User: The target is a DUF5004 domain-containing protein.

Target sequence: MKKKLLLSVSALLLLFLGYSCSDDDYLSERDIQQMIDNSLNGQWQIVPVEIAGRDWEVFENEFESYHWVTVELPELTDYIFDEGLVHAYYKFDNNAKTGLPYVKTTVGNDGIPYTETYSCDFVLGNPSTATFHLEASDAGLYDGNPPAASFQIILIW

Starting minibinder: SKEKMRKEAVRSAIRLARHLKAQGNLKLLEKARKLIRELKKAEEKDIPKLASKVKKLVEKVKSQ

Folding the sequences together gives this model.
Amino acid sequence: MKKKLLLSVSALLLLFLGYSCSDDDYLSERDIQQMIDNSLNGQWQIVPVEIAGRDWEVFENEFESYHWVTVELPELTDYIFDEGLVHAYYKFDNNAKTGLPYVKTTVGNDGIPYTETYSCDFVLGNPSTATFHLEASDAGLYDGNPPAASFQIILIW
Amino acid sequence: SKEKMRKEAVRSAIRLARHLKAQGNLKLLEKARKLIRELKKAEEKDIPKLASKVKKLVEKVKSQ
């Protein structure tokens, strides 16, 4: 009778120790602080893209004409696309950039203004892609290679 | 080449059409749009005449 009671009390104590061991499932203070720091600091990545003049491809049909380049962008995940931010810049140089779409006004040989637009489309996939466009409002194409261009993609999540 | 002349005339006519649309000049806009369609399907022999028509229409609009 004393041995059976002692085993029952020991089993109950082991059950209480099991509940105390479930306290180990709580997030540590260090874990909580890491979660706060990650939330406050954000996460970001810069992907530079350099396009040579010869890299620009031509699209032309009855309705539209433009130059384009597709690059792989594996950094663009479903999470960043749906919950984060993806954006692109045109770089004039190391000290100057503008967000896409970048609309540049120029003048034709007839003295009538038209625009050239740089833009970027992002498409999810395996891998994801970024497609840069250079399009003139007069449906013009460069007779030779278009100018080389420097872009910067920013990803924030 | 005649093909280069076609392309430059089409570009000029598109620029003119967008300008006329912004001005609300619907009558001349339709003339510019007609020239675009004609240039896109014209035979080589007809391209210089159509390009000249575009140039004259541009000059008319600029003289306003």

All structures and outcomes here are computed predictions, with no experimental measurement behind them.

What does V58L do in the binder's third helix?

Advisor: V58L makes the design less likely to bind, by the model. V58 rests against target I112, and with leucine there the binder has no reliable placement. The longer side chain may crowd that spot, though this is only an inference. The starting design remains the current lead.

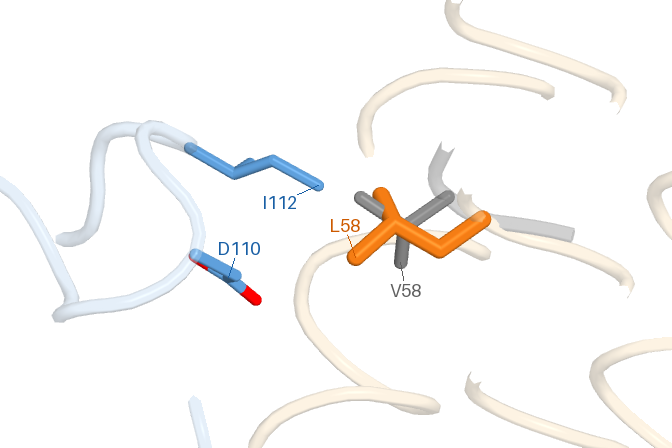
V58L beside target D110 and I112, with the old side chain in gray, the new one in orange and target residues in blue. Throughout, dashed lines are the polar contacts of just the one model drawn; a bond that most other predictions lack is treated as absent in the text.

User: What about R15Q, in the first helix?

Advisor: The model finds this variant far less likely to bind. R15 lies against target G108, I112, Y114 and D138, and forms salt bridges with D110 and D138. Glutamine is shorter and neutral, so it cannot supply those charge pairs, which may be why no dependable complex emerges. R15 stays.

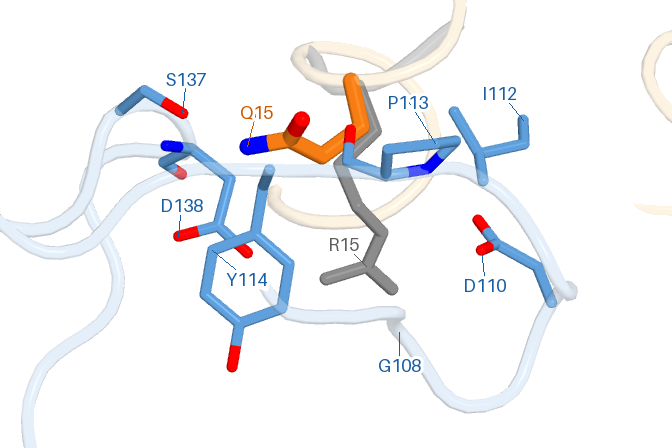
R15Q overlaid on the earlier design's pose, near target D110, I112, Y114 and D138.

User: How does I14H fare, one position earlier?

Advisor: Binding is predicted to be less likely. I14 packs against target D138, while histidine touches both D138 and A139. The added contact brings no benefit, perhaps because a polar ring fits here less well than a branched hydrocarbon. The mutation is dropped.

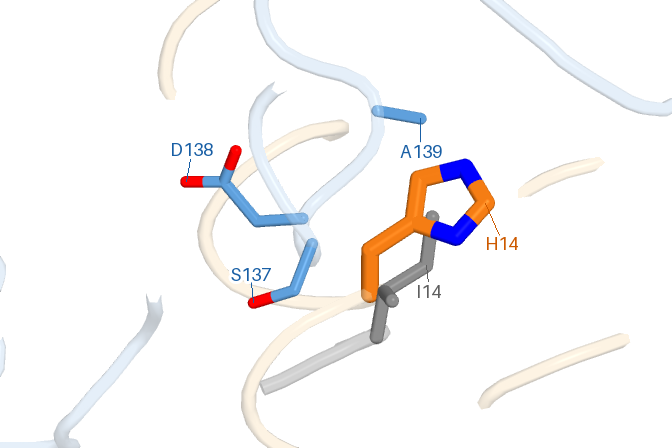
I14H with target S137, D138 and A139.

User: And L16F, on the same helix?

Advisor: L16F is less likely to bind, according to the model. L16 makes a hydrophobic contact with target I112, but the phenylalanine variant cannot be placed with confidence. A rigid aromatic ring may be too bulky here, so the current lead keeps leucine.

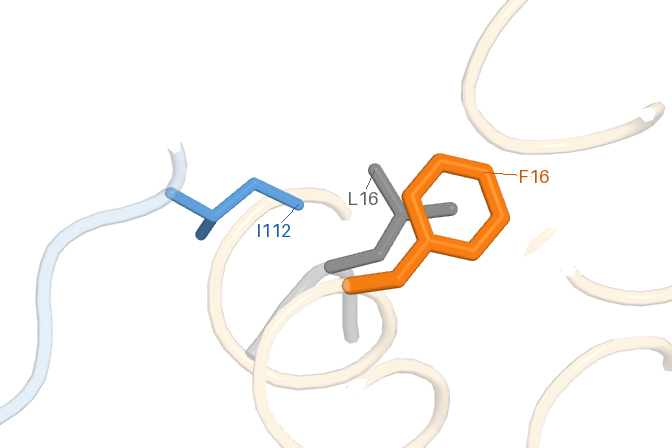
L16F next to target I112.

User: What happens with H19V, further along that helix?

Advisor: By the model, H19V is more likely to bind, and it becomes the current lead. Histidine and valine both only graze target I112, and binder R15 loses its contact with target G108, so the contacts do not explain the gain. A small nonpolar residue may simply be a better neighbour for isoleucine.

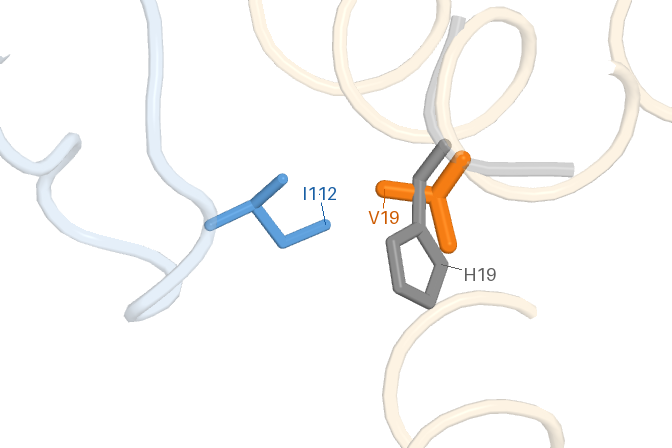
H19V next to target I112.

User: With V19 in place, what does R15K do?

Advisor: It leaves the design far less likely to bind in the prediction. R15 pairs with target D110 and D138 while lying against I112 and Y114; with lysine, the binding arrangement is uncertain. Positive charge alone appears insufficient, and arginine's broad guanidinium group may be needed to engage both aspartates. The current lead is unchanged.

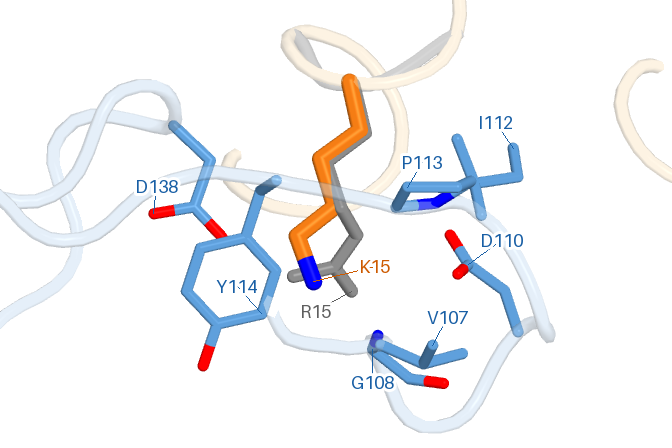
R15K superimposed on the earlier design's pose, with target D110, I112, Y114 and D138.

User: How about R18N, also in the first helix?

Advisor: This variant is far more likely to bind, by the model. R18 rests against target S137, whereas asparagine makes a hydrogen bond to that residue's backbone. A short amide plausibly has the reach for a defined polar contact without the cost of ordering a long, flexible side chain. The current lead now carries H19V and R18N.

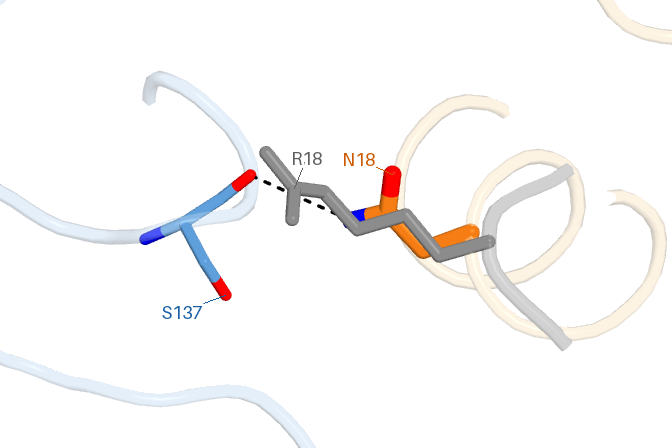
R18N beside target S137.

User: What does I14A do to that design?

Advisor: The model rates it less likely to bind. Alanine still touches target D138, as isoleucine does, so no partner is lost. Its single methyl group presumably fills the space less fully. I14 is retained.

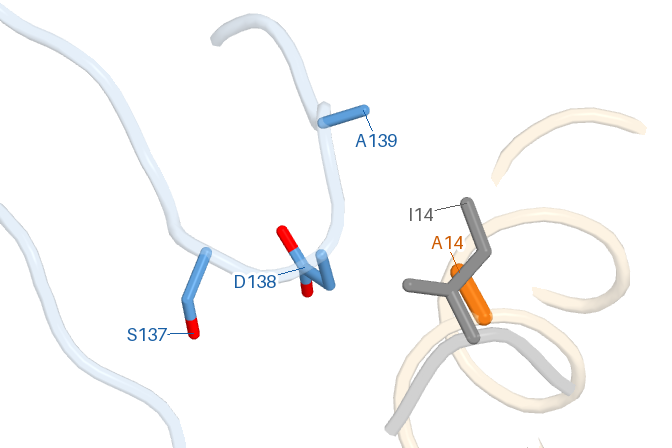
I14A with target S137, D138 and A139.

User: And E8R, earlier in the first helix?

Advisor: E8R lowers the predicted likelihood of binding. E8 only brushes target N109, and arginine finds no lasting partner. Such a faint contact explains little, although reversing the charge could disturb the binder's nearby K7 and R11. Glutamate stays.

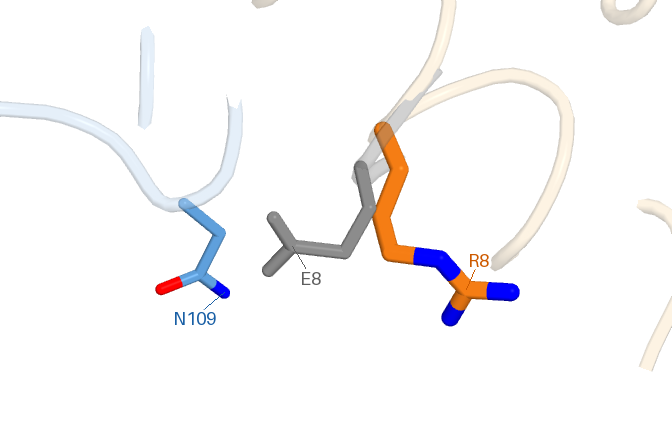
E8R near target N109.

User: What comes of I36V, in the second helix?

Advisor: Binding becomes more likely, by the model. I36 has no consistent contact with the target, but valine packs against F63. Binder I14 and R33 now meet target F63 too, and binder K7 gains a salt bridge with target D143. Trimming one carbon may let both helices settle around the aromatic ring. I36V joins H19V and R18N in the current lead.

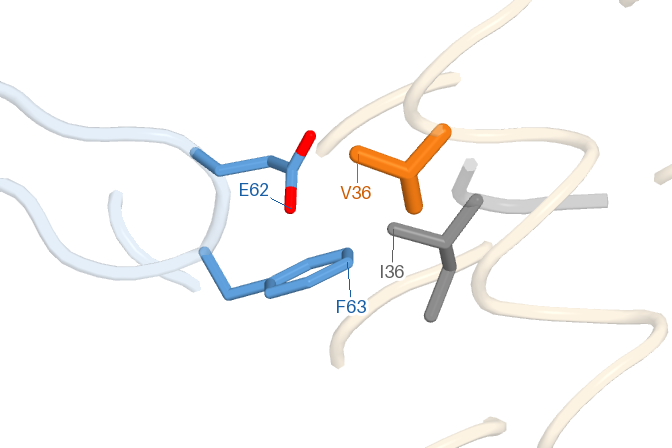
I36V with target E62 and F63.

User: How does R15F fare on this background?

Advisor: The prediction makes it far less likely to bind. Arginine bridges target D110 and D138 and also contacts G108, I112 and Y114, while the variant has no trustworthy docked position. Phenylalanine offers a packing surface but no charge or hydrogen-bonding groups, probably a poor match for two aspartates. It is set aside.

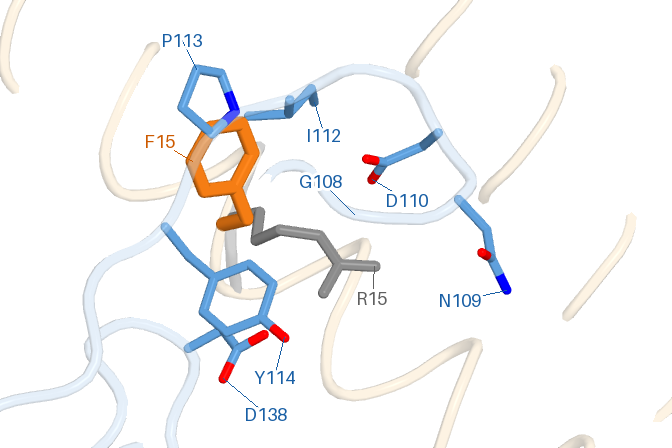
R15F laid over the earlier design's pose, near target G108, D110, I112, Y114 and D138.

User: What about R37Y, in the second helix?

Advisor: R37Y is less likely to bind, as modelled. In the current lead, R37 lies against target E62; tyrosine holds no stable contact. Binder R15 gains a hydrogen bond to target N109, but binder K7 parts from target D143, and binder I14 and R33 leave target F63. A flexible, positive side chain seems better suited beside the glutamate, and R37 stays.

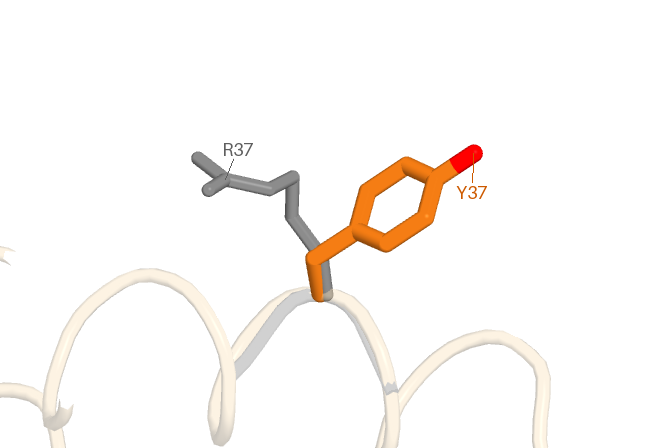
R37Y, with the old binder overlaid on the new pose and no target residue near enough to draw.

User: What is the effect of I14F?

Advisor: By the model, binding is far less likely. I14 now touches target F63 and D138. Phenylalanine keeps D138 and reaches A139 but loses F63, as do binder R33 and V36. The large ring may displace that whole cluster. With histidine and alanine also falling short, a medium-sized aliphatic residue seems to fit best, and I14 is kept.

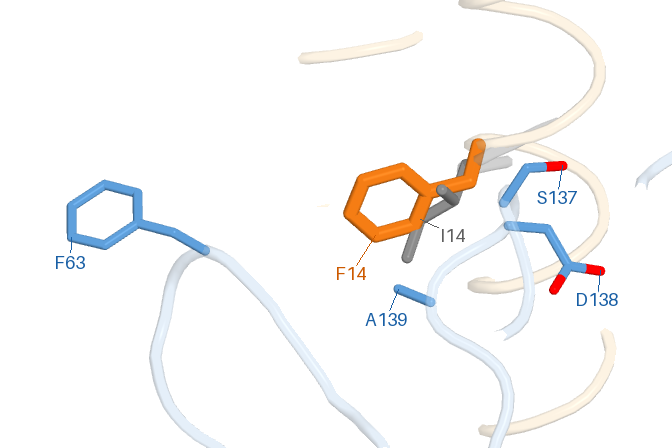
I14F among target F63, S137, D138 and A139.

User: And V36L, in the second helix?

Advisor: That variant comes out less likely to bind in the model. Valine's contact with target F63 disappears, along with those of binder I14 and R33 and the salt bridge from binder K7 to target D143. A new hydrogen bond from binder R15 to target N109 does not compensate. Neither leucine nor isoleucine engages the target here, suggesting that valine's smaller size matters. V36 remains.

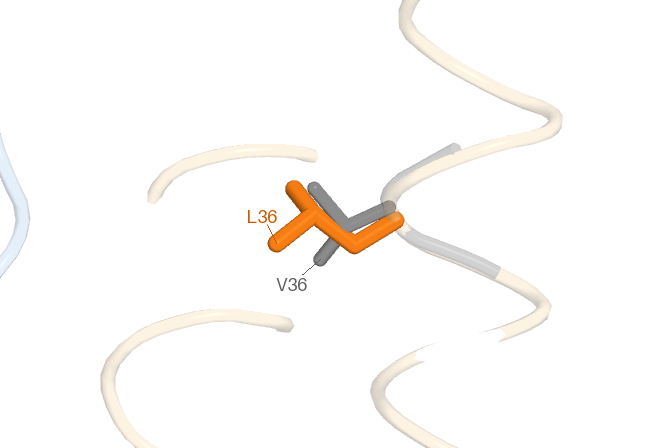
V36L, with the old binder superimposed on the new pose and no target residue within drawing range.

User: What does R33Y do, a helical turn earlier?

Advisor: It reduces the modelled likelihood of binding. R33 leans on target F63, while tyrosine makes no persistent contact. Binder I14 also loses F63, and binder K7 loses target D143. Arginine's flexible chain may adapt to the ring in a way the stiffer tyrosine cannot. The current lead stands.

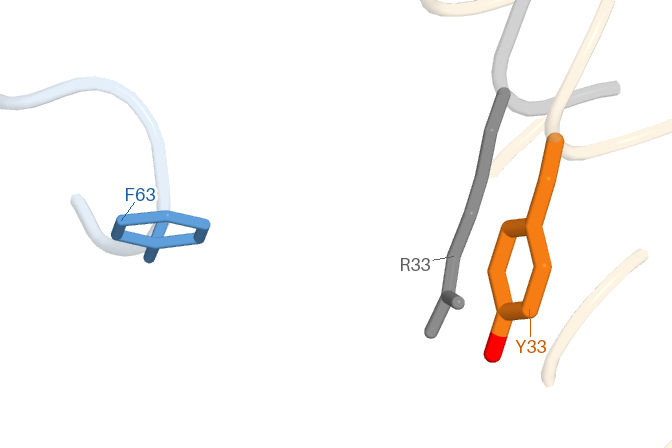
R33Y beside target F63.

User: How about E8H, back in the first helix?

Advisor: E8H is far less likely to bind, by the model. A glancing contact with target N109 gives way to an equally faint one with D143. Binder K7 loses its salt bridge to D143, while binder I14 and R15 lose target F63 and G108, respectively. Both replacements at position 8 remove a negative charge, so glutamate may help position its basic neighbours. E8 is kept.

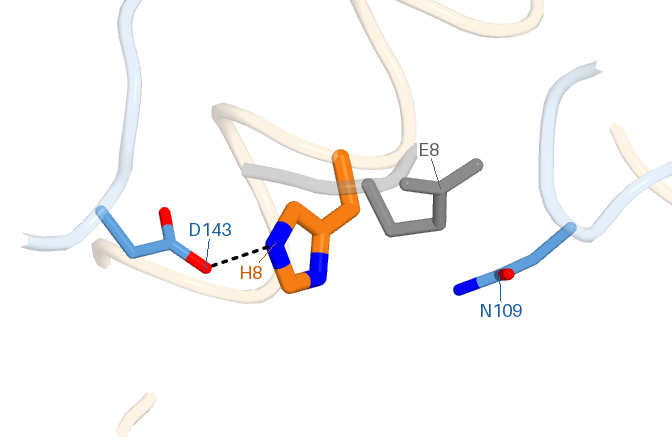
E8H with target N109 and D143.

User: What happens with R15N?

Advisor: The model judges it far less likely to bind. R15 provides salt bridges to target D110 and D138 and packing against G108, I112 and Y114; the asparagine variant yields no convincing arrangement. A short, neutral amide probably lacks both the reach and the charge for this site. Arginine stays.

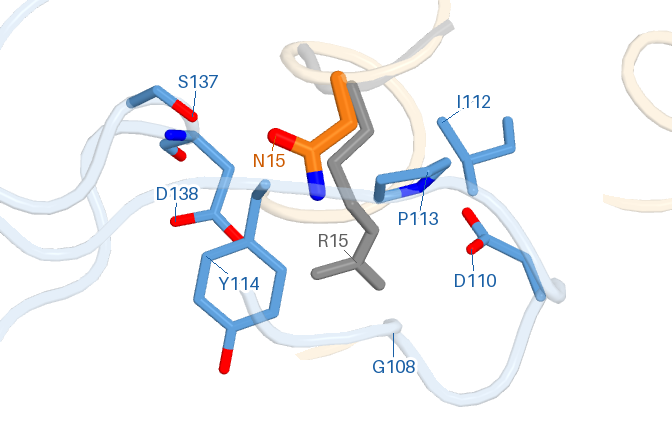
R15N placed on the earlier design's pose, with target G108, D110, I112, Y114 and D138.

User: And K40N, in the second helix?

Advisor: Binding is far less likely with K40N, according to the prediction. K40 hydrogen-bonds to the backbone of target N61 and E62, whereas asparagine has no regular partner. Binder I14 and R33 also lose target F63, and binder K7 loses target D143. Lysine's length may tether this target loop and so support the other contacts. The mutation is not carried forward.

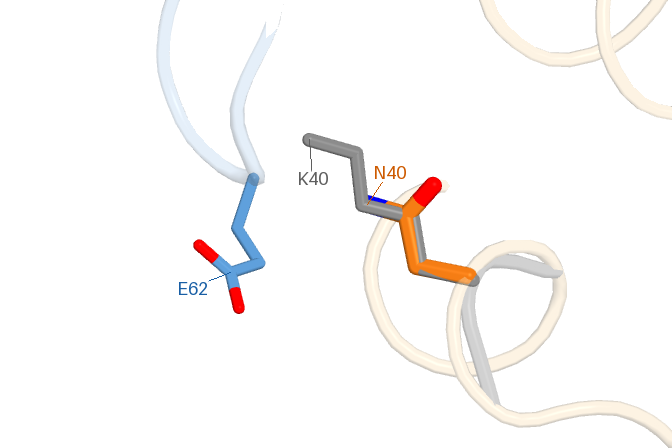
K40N near target E62, with the old binder laid over the new pose.

User: Which design is best overall?

Advisor: The one carrying R18N, H19V and I36V. By the model, it is far more likely to bind than the start, and its interface is predicted with confidence.

Final sequence: SKEKMRKEAVRSAIRLANVLKAQGNLKLLEKARKLVRELKKAEEKDIPKLASKVKKLVEKVKSQ

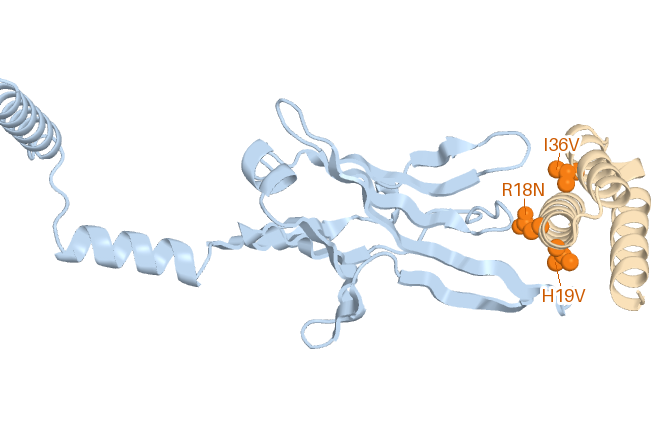
The whole final complex, with the target in pale blue, the binder in pale orange and side chains that differ from the start as orange spheres.

User: What does this target want from a binder?

Advisor: The predictions favor a first helix that meets the target's acidic loops with positive side chains. Binder R15 spans target D110 and D138, and glutamine, lysine, phenylalanine and asparagine all fall far short there. Binder R11 engages target D138 and Y114, and binder K7 pairs with target D143. Short polar residues add hydrogen bonds, from binder S12 to target D110 and from binder N18 to the backbone of target S137.

The hydrophobic patches appear to prefer modest sizes. Target F63 is met by binder I14, V36 and the flexible R33, while target I112 takes binder L16 and V58, with a small V19 at the edge. Long basic residues reach outward: binder R37 to target E62, binder K40 to the backbone of target N61 and E62, and binder K62 to the backbone of target D110. The roles of binder K7, R11, S12 and K62 rest on modelled contacts alone, since no variant changes them.

On the binder, the predictions argue against aromatic rings at 14, 15, 16, 33 and 37, leucine in place of valine at 36 or 58, shortening I14 or K40, and exchanging E8 for arginine or histidine.